Molecular recognition of a Flavobacterium thioredoxin family protein by a minibinder

Much of this site on a thioredoxin family protein from Flavobacterium is made of loops and helical turns, where hydrophobic side chains lie beside polar backbone and charged groups. A partner must cover the greasy surface while satisfying the polar atoms it buries. Here a 92-residue minibinder was altered in successive rounds, each variant being compared with the incumbent, the best design so far. All structures and binding effects were inferred by computation, not observed.

Target sequence: MKKLLLLIILTVSTAAPGQEYRISFDTLTEKMQQEPRHILIKIETVWCSICKMQDKQIESDEELKDLLSSKVYFITFDAETTETITFANNSYRFIPNAKGKGSHELATALGCTDNAYPMWILLSEGYEIKGTFKGFVKSDALKEILQKL

Starting binder: KKSRLRLSKEDEQRLLQHVEYTLSNNIDDPGIVRFIIRIIRRIIRRLRRRGVSARTIVIIVDHIIAMIIMILDDDDDDPFYYFYYLIRFRRR

Predicted starting complex, target first:
């Protein structure tokens, strides 16, 4: 029992080393209070192959990961999640439709209305939308944007 | 009652804009981007005529674009593939 629990704790501790350049919405408010930064949100879905290609490109580029972790608060967000999200002092919920599909209020609030993924939202330290863009973006283009912040 | 699930003309235009944005960020030649968009538009319209749902069309287009970008990016280090690629896209 105790040996099995210790093994579970150890595997959990080492299971996610490649996610350190991302943060969650749950921790964003505290981090913004401690150190304001621009916020970069990548809106995605579980079926998005272009989003998965984007993730692989980021994982393969150490300089890009360093910029994502130091220049912004980087958040990935599943537009079809059913979980309630708190962002910029507002609560956003999943809104089901008649067919059992739906939309998430945060995706709508950020301007994601057409199932075009990935969609990128850059916000200022004051939570104002500074820019949006859609589609796969090469590492060099992302690094150029991040270096100018 | 499949009409609620079908891809509207407005949604088709938004999907094609997404295709253009994604391809333009990954392909430097605007002529190649226009060529690929023309092909994808024909695919979308054929799927619409067959009654394929809007969501399924979006997913199919996403997978096609991902495959195109992966093919173009995968051979950056191969000079023979680069030559074949340049020849293929010289027709604008």
């Amino acid at each position: 029992m105790k040996k099995l629990l210790l093994l579970i704790i150890l595997t959990v501790s080492t299971a996610a080393p490649g996610q350190e350049y991302r943060i969650s919405f749950d921790t964003l408010t505290e981090k913004m209070q401690q150190e304001p930064r621009h916020i970069l949100i990548k809106i995605e879905t579980v079926w998005c192959s272009i989003c998965k290609m984007q993730d692989k490109q980021i994982e393969s580029d150490e300089e890009l990961k360093d910029l994502l972790s130091s220049k912004v608060y980087f958040i990935t967000f599943d537009a079809e999640t059913t979980e309630t999200i708190t962002f910029a002092n507002n609560s956003y919920r999943f809104i089901p439709n008649a067919k059992g599909k739906g939309s998430h209020e945060l995706a709508t609030a950020l301007g994601c209305t057409d199932n075009a993924y990935p969609m990128w939202i850059l916000l200022s330290e004051g939570y104002e939308i500074k820019g949006t863009f859609k589609g796969f973006v090469k590492s060099d283009a992302l690094k150029e944007i991040l270096q100018k912040l | 009652k499949k009409s609620r699930l079908r891809l509207s003309k407005e949604d088709e235009q938004r999907l094609l804009q997404h295709v253009e944005y994604t391809l333009s960020n990954n392909i430097d030649d605007p002529g190649i981007v226009r060529f690929i968009i023309r092909i994808i538009r024909r695919i979308i319209r054929r799927l619409r005529r067959r009654g394929v749902s809007a969501r399924t069309i979006v997913i199919i287009v996403d997978h096609i674009i991902a495959m195109i970008i992966m093919i173009l990016d995968d051979d950056d280090d191969d000079p023979f593939y680069y030559f074949y690629y340049l020849i293929r896209f010289r027709r604008r």

In the starting model, the binder's first helix lay against target Ile50, Ala116, Tyr117, Lys134 and Phe136. Its third helix ran across target Trp47 to Ile50 and on to Met53. All changes below refer to the binder.

In round 1, the binder bearing p.Arg55Asn/p.Asp62Ile was predicted to engage the target far less tightly than the incumbent. Arg55 had formed a salt bridge with target Glu80, while Asp62 had nestled against target Trp47 to Ile50, hydrogen bonding to the backbone of Ser49 and Ile50. The variant had no reliable placement. Asparagine lacks arginine's charge and isoleucine has no polar side-chain atoms, so either change could have been responsible.

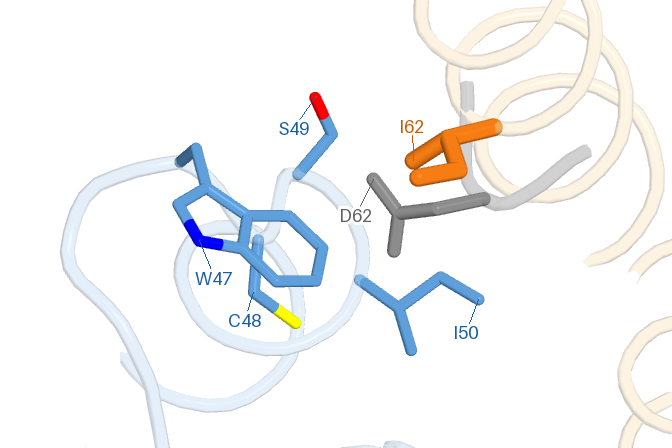
Change p.Asp62Ile beside target Trp47, Cys48, Ser49 and Ile50, with the old side chain gray, the new one orange and target residues blue. Only one of the repeated predictions is pictured each time, with dashes for its possible hydrogen bonds; the text follows the consensus of the predictions, so the two can differ.

In round 2, with p.His18Phe/p.Ala54Glu in place, predicted engagement was far better, and both changes were kept. His18 had touched target Ala116 and Tyr117 and hydrogen bonded to the Tyr117 backbone. Phe18 gave up that bond but lay against target Ile50, Ala116, Lys134 and Gly135, a patch plausibly suited to a nonpolar ring. Position 54, previously without steady contact, now grazed target Asn115. The two contributions were not separated.

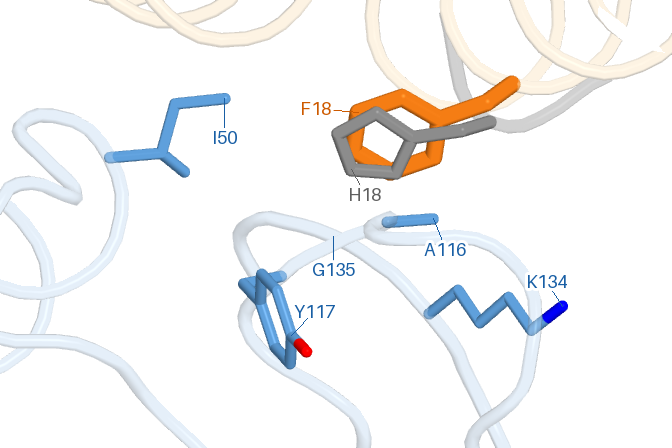
Change p.His18Phe among target Ile50, Ala116, Tyr117, Lys134 and Gly135.

In round 3, p.Asp62Thr brought a large loss of predicted affinity. Where aspartate had bonded to the backbone of target Ser49 and Ile50, threonine left the binder without a dependable binding mode. A hydroxyl was apparently no substitute: threonine, branched at its first carbon like isoleucine, probably had the wrong shape and reach.

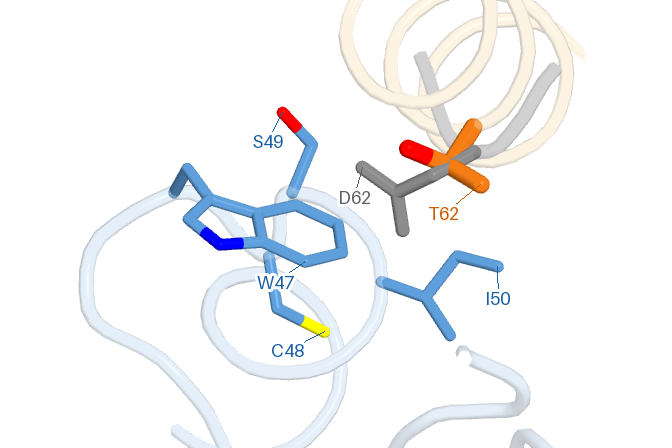
Change p.Asp62Thr beside target Trp47, Cys48, Ser49 and Ile50.

In round 4, p.Phe80Leu left the modelled complex about as stable as before and was not retained. Neither residue, in the fourth helix, made steady contact with the target. Binder Tyr21 lost its contact with target Lys134, at no evident cost.

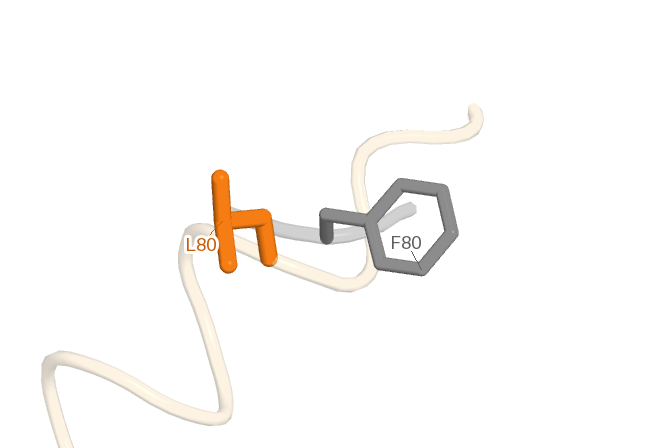
Change p.Phe80Leu, with no target residue near enough to be drawn.

In round 5, the p.Phe18His/p.Val58Ile/p.Ile69Glu variant was expected to bind far more weakly. Phe18 had occupied its hydrophobic patch, Val58 had touched target Trp47 and Asn115, and Ile69 had covered target Met53 and Phe136. No trustworthy arrangement remained. A carboxylate against methionine and phenylalanine could be costly, but so could a more polar ring at 18 or added bulk at 58.

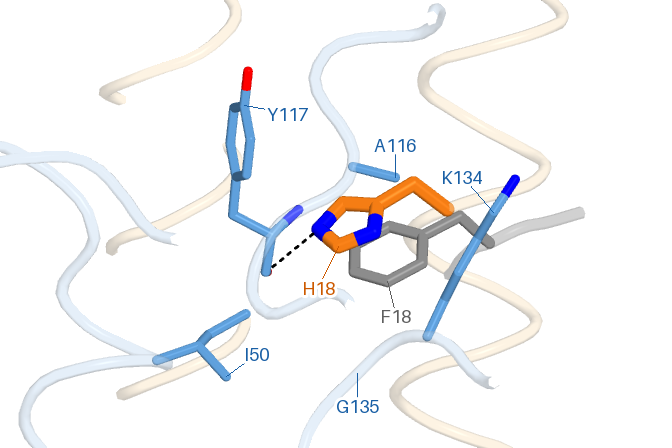
Change p.Phe18His among target Ile50, Ala116, Tyr117, Lys134 and Gly135.

In round 6, swapping in p.Leu5Val/p.Phe83Asp/p.Leu86Asp gave a stronger predicted binder, which became the incumbent. All three positions lay in loops and had lacked steady target contacts in the previous incumbent. Val5 now rested against target Lys101, while both aspartates stayed clear. Shedding hydrophobic side chains from a loop may have helped, but the contacts explained little of the gain.

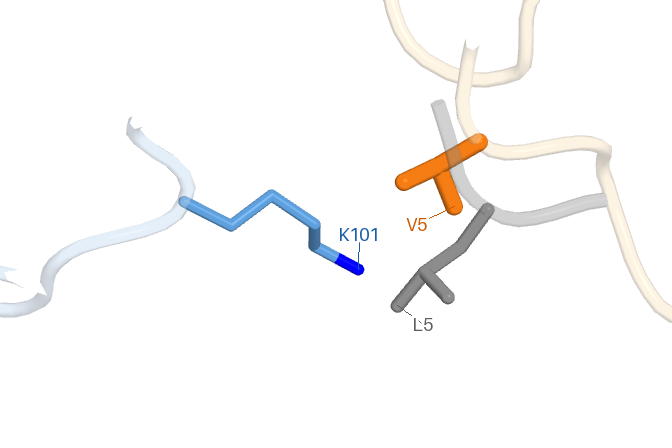
Change p.Leu5Val near target Lys101.

In round 7, the binder bearing p.Tyr21Leu/p.Asn26Arg engaged the target far less tightly in the prediction. Leu21 lost the contact that tyrosine had made with target Lys134. Arg26 lay against target Phe136 and Lys138 but lacked asparagine's hydrogen bond to the Phe136 backbone, and binder Ala66 lost touch with target Ile50. The missing ring, the missing bond or a positive charge beside lysine might each have hurt.

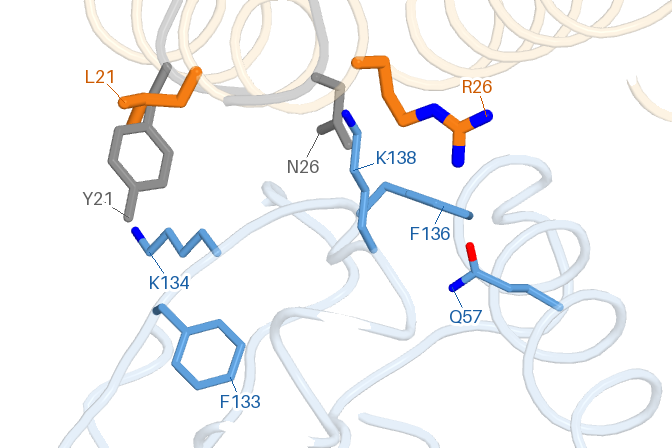
Changes p.Tyr21Leu/p.Asn26Arg with target Gln57, Phe133, Lys134, Phe136 and Lys138.

In round 8, with p.Asp62Asn in place, the target was predicted to be engaged better, and the change was carried forward. Asn62 packed less against target Ser49 but kept the hydrogen bonds to the Ser49 and Ile50 backbone, and added one to the backbone of Tyr117. An amide retains aspartate's shape, donates as well as accepts, and avoids burying a charge. It probably thereby linked two stretches of target backbone in a way that threonine and isoleucine could not.

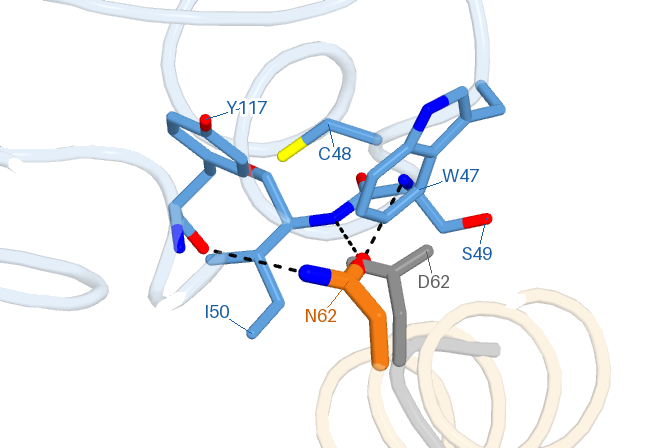
Change p.Asp62Asn among target Trp47, Cys48, Ser49, Ile50 and Tyr117.

In round 9, p.Ala66Met/p.Arg91Glu led to a large drop in computed affinity. Ala66 had sat against target Ser49 and Ile50, whereas Met66 reached Met53 instead. The binder shifted, and its Thr22 and Asn26 lost their hold on target Phe136. Position 91 made no steady contact in either form, which suggested that methionine had wedged the partners out of register.

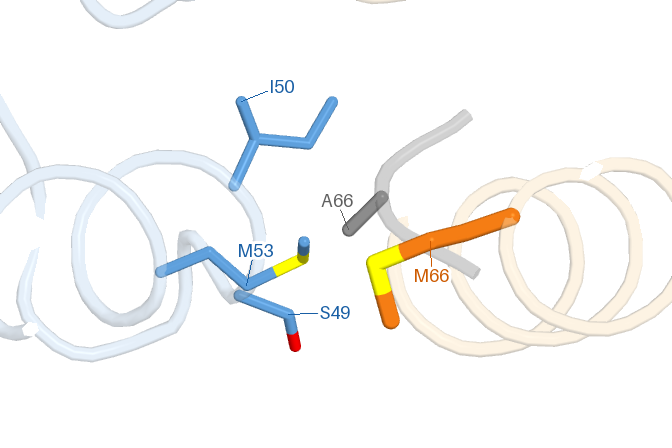
Change p.Ala66Met near target Ser49, Ile50 and Met53.

In round 10, p.Ala66Met/p.Ile87Val/p.Arg91Glu greatly destabilized the modelled complex. This time Met66 kept alanine's contacts with target Ser49 and Ile50 and added Met53, yet the binder again moved and its Asn26 parted from target Phe136. Loop positions 87 and 91 stayed off the interface. Crowding at 66 remained the likelier cause, although methionine was never tried without the charge reversal at 91.

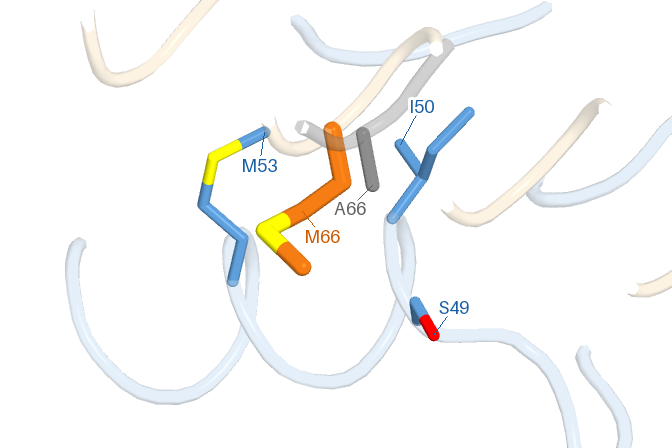
Change p.Ala66Met beside target Ser49, Ile50 and Met53.

In round 11, the p.Gln17Asp/p.Arg90Glu variant was expected to bind on par with the incumbent, which stayed. Neither position, one in the first helix and one in the tail, steadily touched the target before or after, so the added negative charge presumably faced solvent.

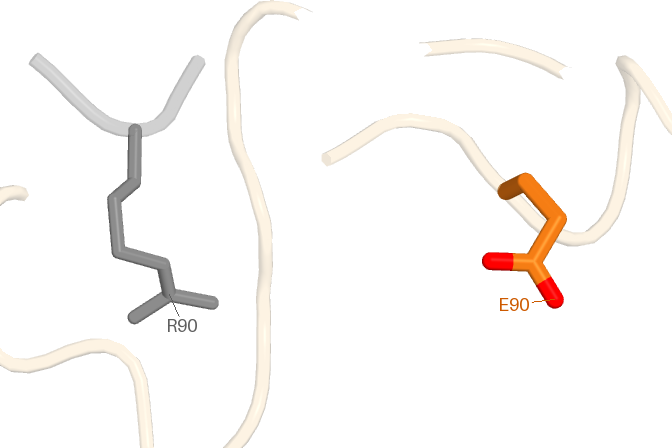
Change p.Arg90Glu, with the old binder laid onto the new pose and no target residue near enough to be drawn.

In round 12, swapping in p.Ile69Leu/p.Pro79Gly/p.Phe80Leu gave an about equally good predicted binder and was not adopted. Leu69 covered target Met53 and Phe136 just as isoleucine had, suggesting that this patch accepted either aliphatic shape. Positions 79 and 80 remained away from the target.

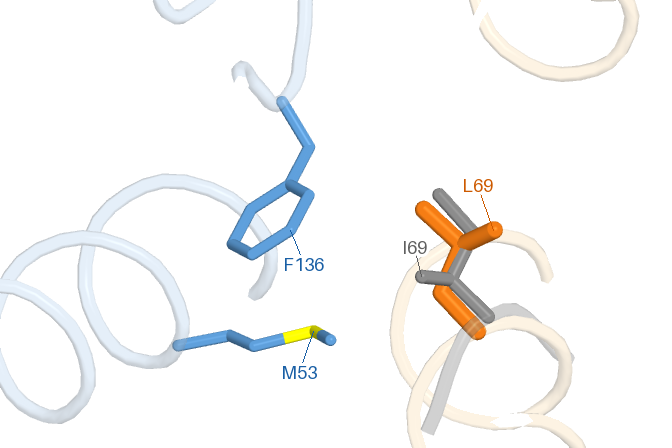
Change p.Ile69Leu against target Met53 and Phe136.

In round 13, the binder bearing p.Val5Ile was predicted to hold the target about as tightly as the incumbent, and valine stayed. Val5 had by now only brushed target Lys99 and Lys101, while Ile5 rested on Lys99. Such contact with a flexible lysine at the rim was probably worth little.

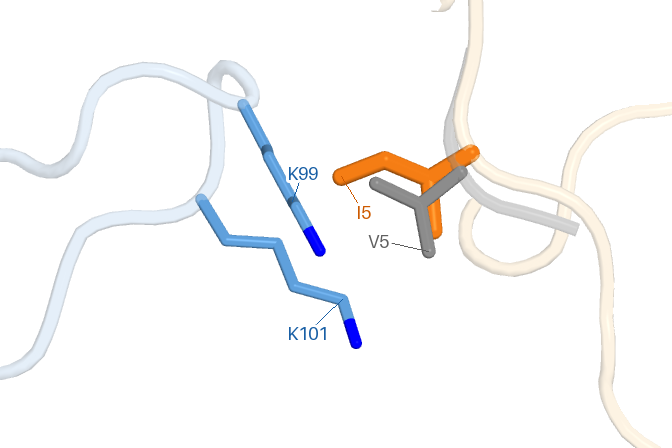
Change p.Val5Ile near target Lys99 and Lys101.

In round 14, with p.Phe18Trp in place, modelled engagement was worse. The indole kept target Ile50 and Ala116 but lost Lys134 and Gly135. Along the same helix, binder Tyr21 lost target Lys134, and Thr22 and Asn26 lost contacts with target Phe136. The larger ring seemed to keep the helix from seating fully.

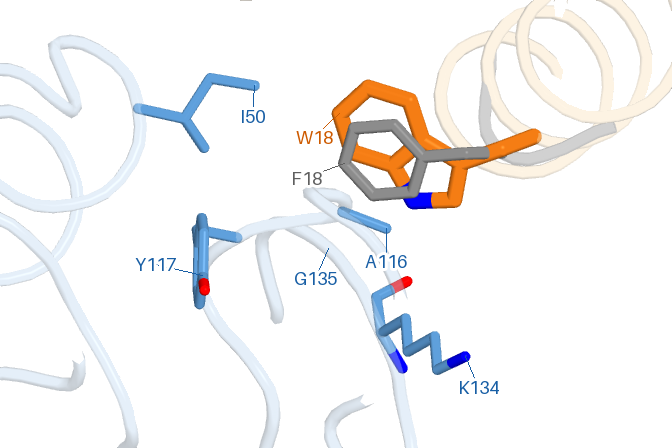
Change p.Phe18Trp among target Ile50, Ala116, Tyr117, Lys134 and Gly135.

In round 15, p.Tyr21Phe left predicted affinity near parity and was not kept. Tyrosine had touched target Phe133 and Lys134, and phenylalanine retained only Phe133. The hydrogen bond from binder Thr22 to the target Phe136 backbone also lapsed. Neither that bond alone nor the tyrosine hydroxyl appeared essential.

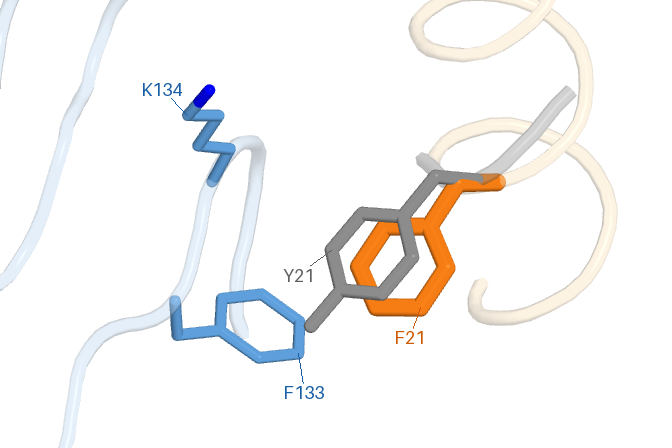
Change p.Tyr21Phe beside target Phe133 and Lys134.

In round 16, p.Arg14Gln/p.Phe18Trp strongly destabilized the predicted complex. Trp18 again lost target Lys134 and Gly135, and binder Thr22 lost its backbone bond. Gln14, like arginine, only skimmed target Asp114. Removing a positive charge near that aspartate may have deepened the loss seen with tryptophan alone, but the contacts did not establish this.

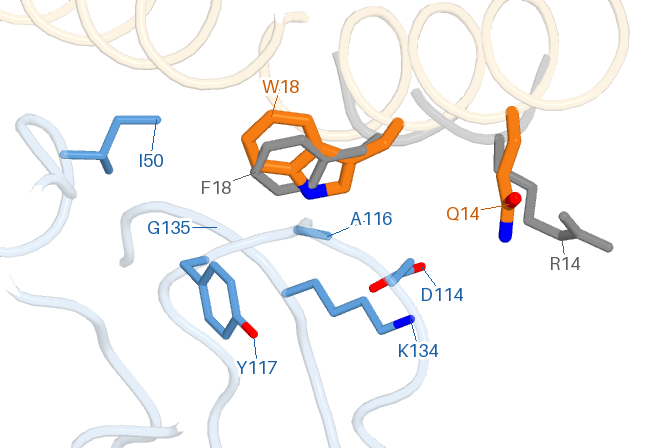
Changes p.Arg14Gln/p.Phe18Trp with target Ile50, Asp114, Ala116, Tyr117, Lys134 and Gly135.

The best design overall was that of round 8, carrying p.Leu5Val/p.His18Phe/p.Ala54Glu/p.Asp62Asn/p.Phe83Asp/p.Leu86Asp. It was predicted to bind far better than the start, through a confidently modelled interface.

Final binder: KKSRVRLSKEDEQRLLQFVEYTLSNNIDDPGIVRFIIRIIRRIIRRLRRRGVSERTIVIIVNHIIAMIIMILDDDDDDPFYYDYYDIRFRRR

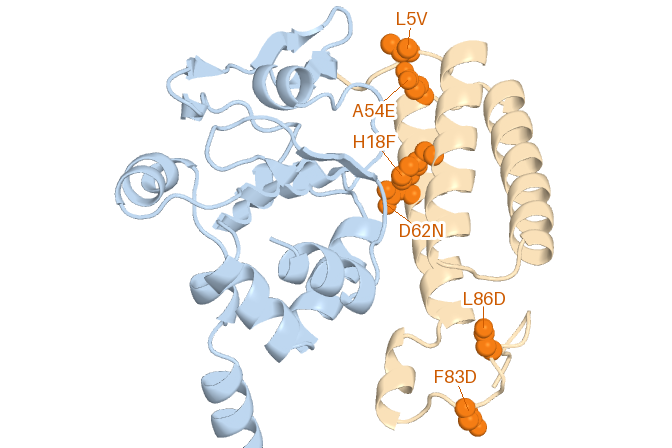
The whole final complex, with the target pale blue, the binder pale orange and side chains that differ from the start as orange spheres.

The predictions favored an interface built around binder positions 62 and 18. At 62 they preferred asparagine, bonded to the backbone of target Ser49, Ile50 and Tyr117, with aspartate second. At 18 they preferred phenylalanine, set between target Ile50, Ala116, Lys134 and Gly135. The first helix also offered an aromatic ring at 21 to target Phe133, and the small polar Thr22 and Asn26 to the Phe136 backbone.

On the third helix, the favored design covered target Trp47 with Val58 and Ile59, and Ile50 with Ile65 and a small Ala66. His63 bonded to target Ser49, and isoleucine or leucine at 69 served Met53 and Phe136. Glu54 and Arg55 formed salt bridges with target Lys101 and Glu80, though neither was tested alone.

The predictions most clearly disfavored threonine at 62 and tryptophan at 18. On the weaker evidence of combined changes, they also counselled against isoleucine at 62, methionine at 66, glutamate at 69, and leucine at 21 together with arginine at 26.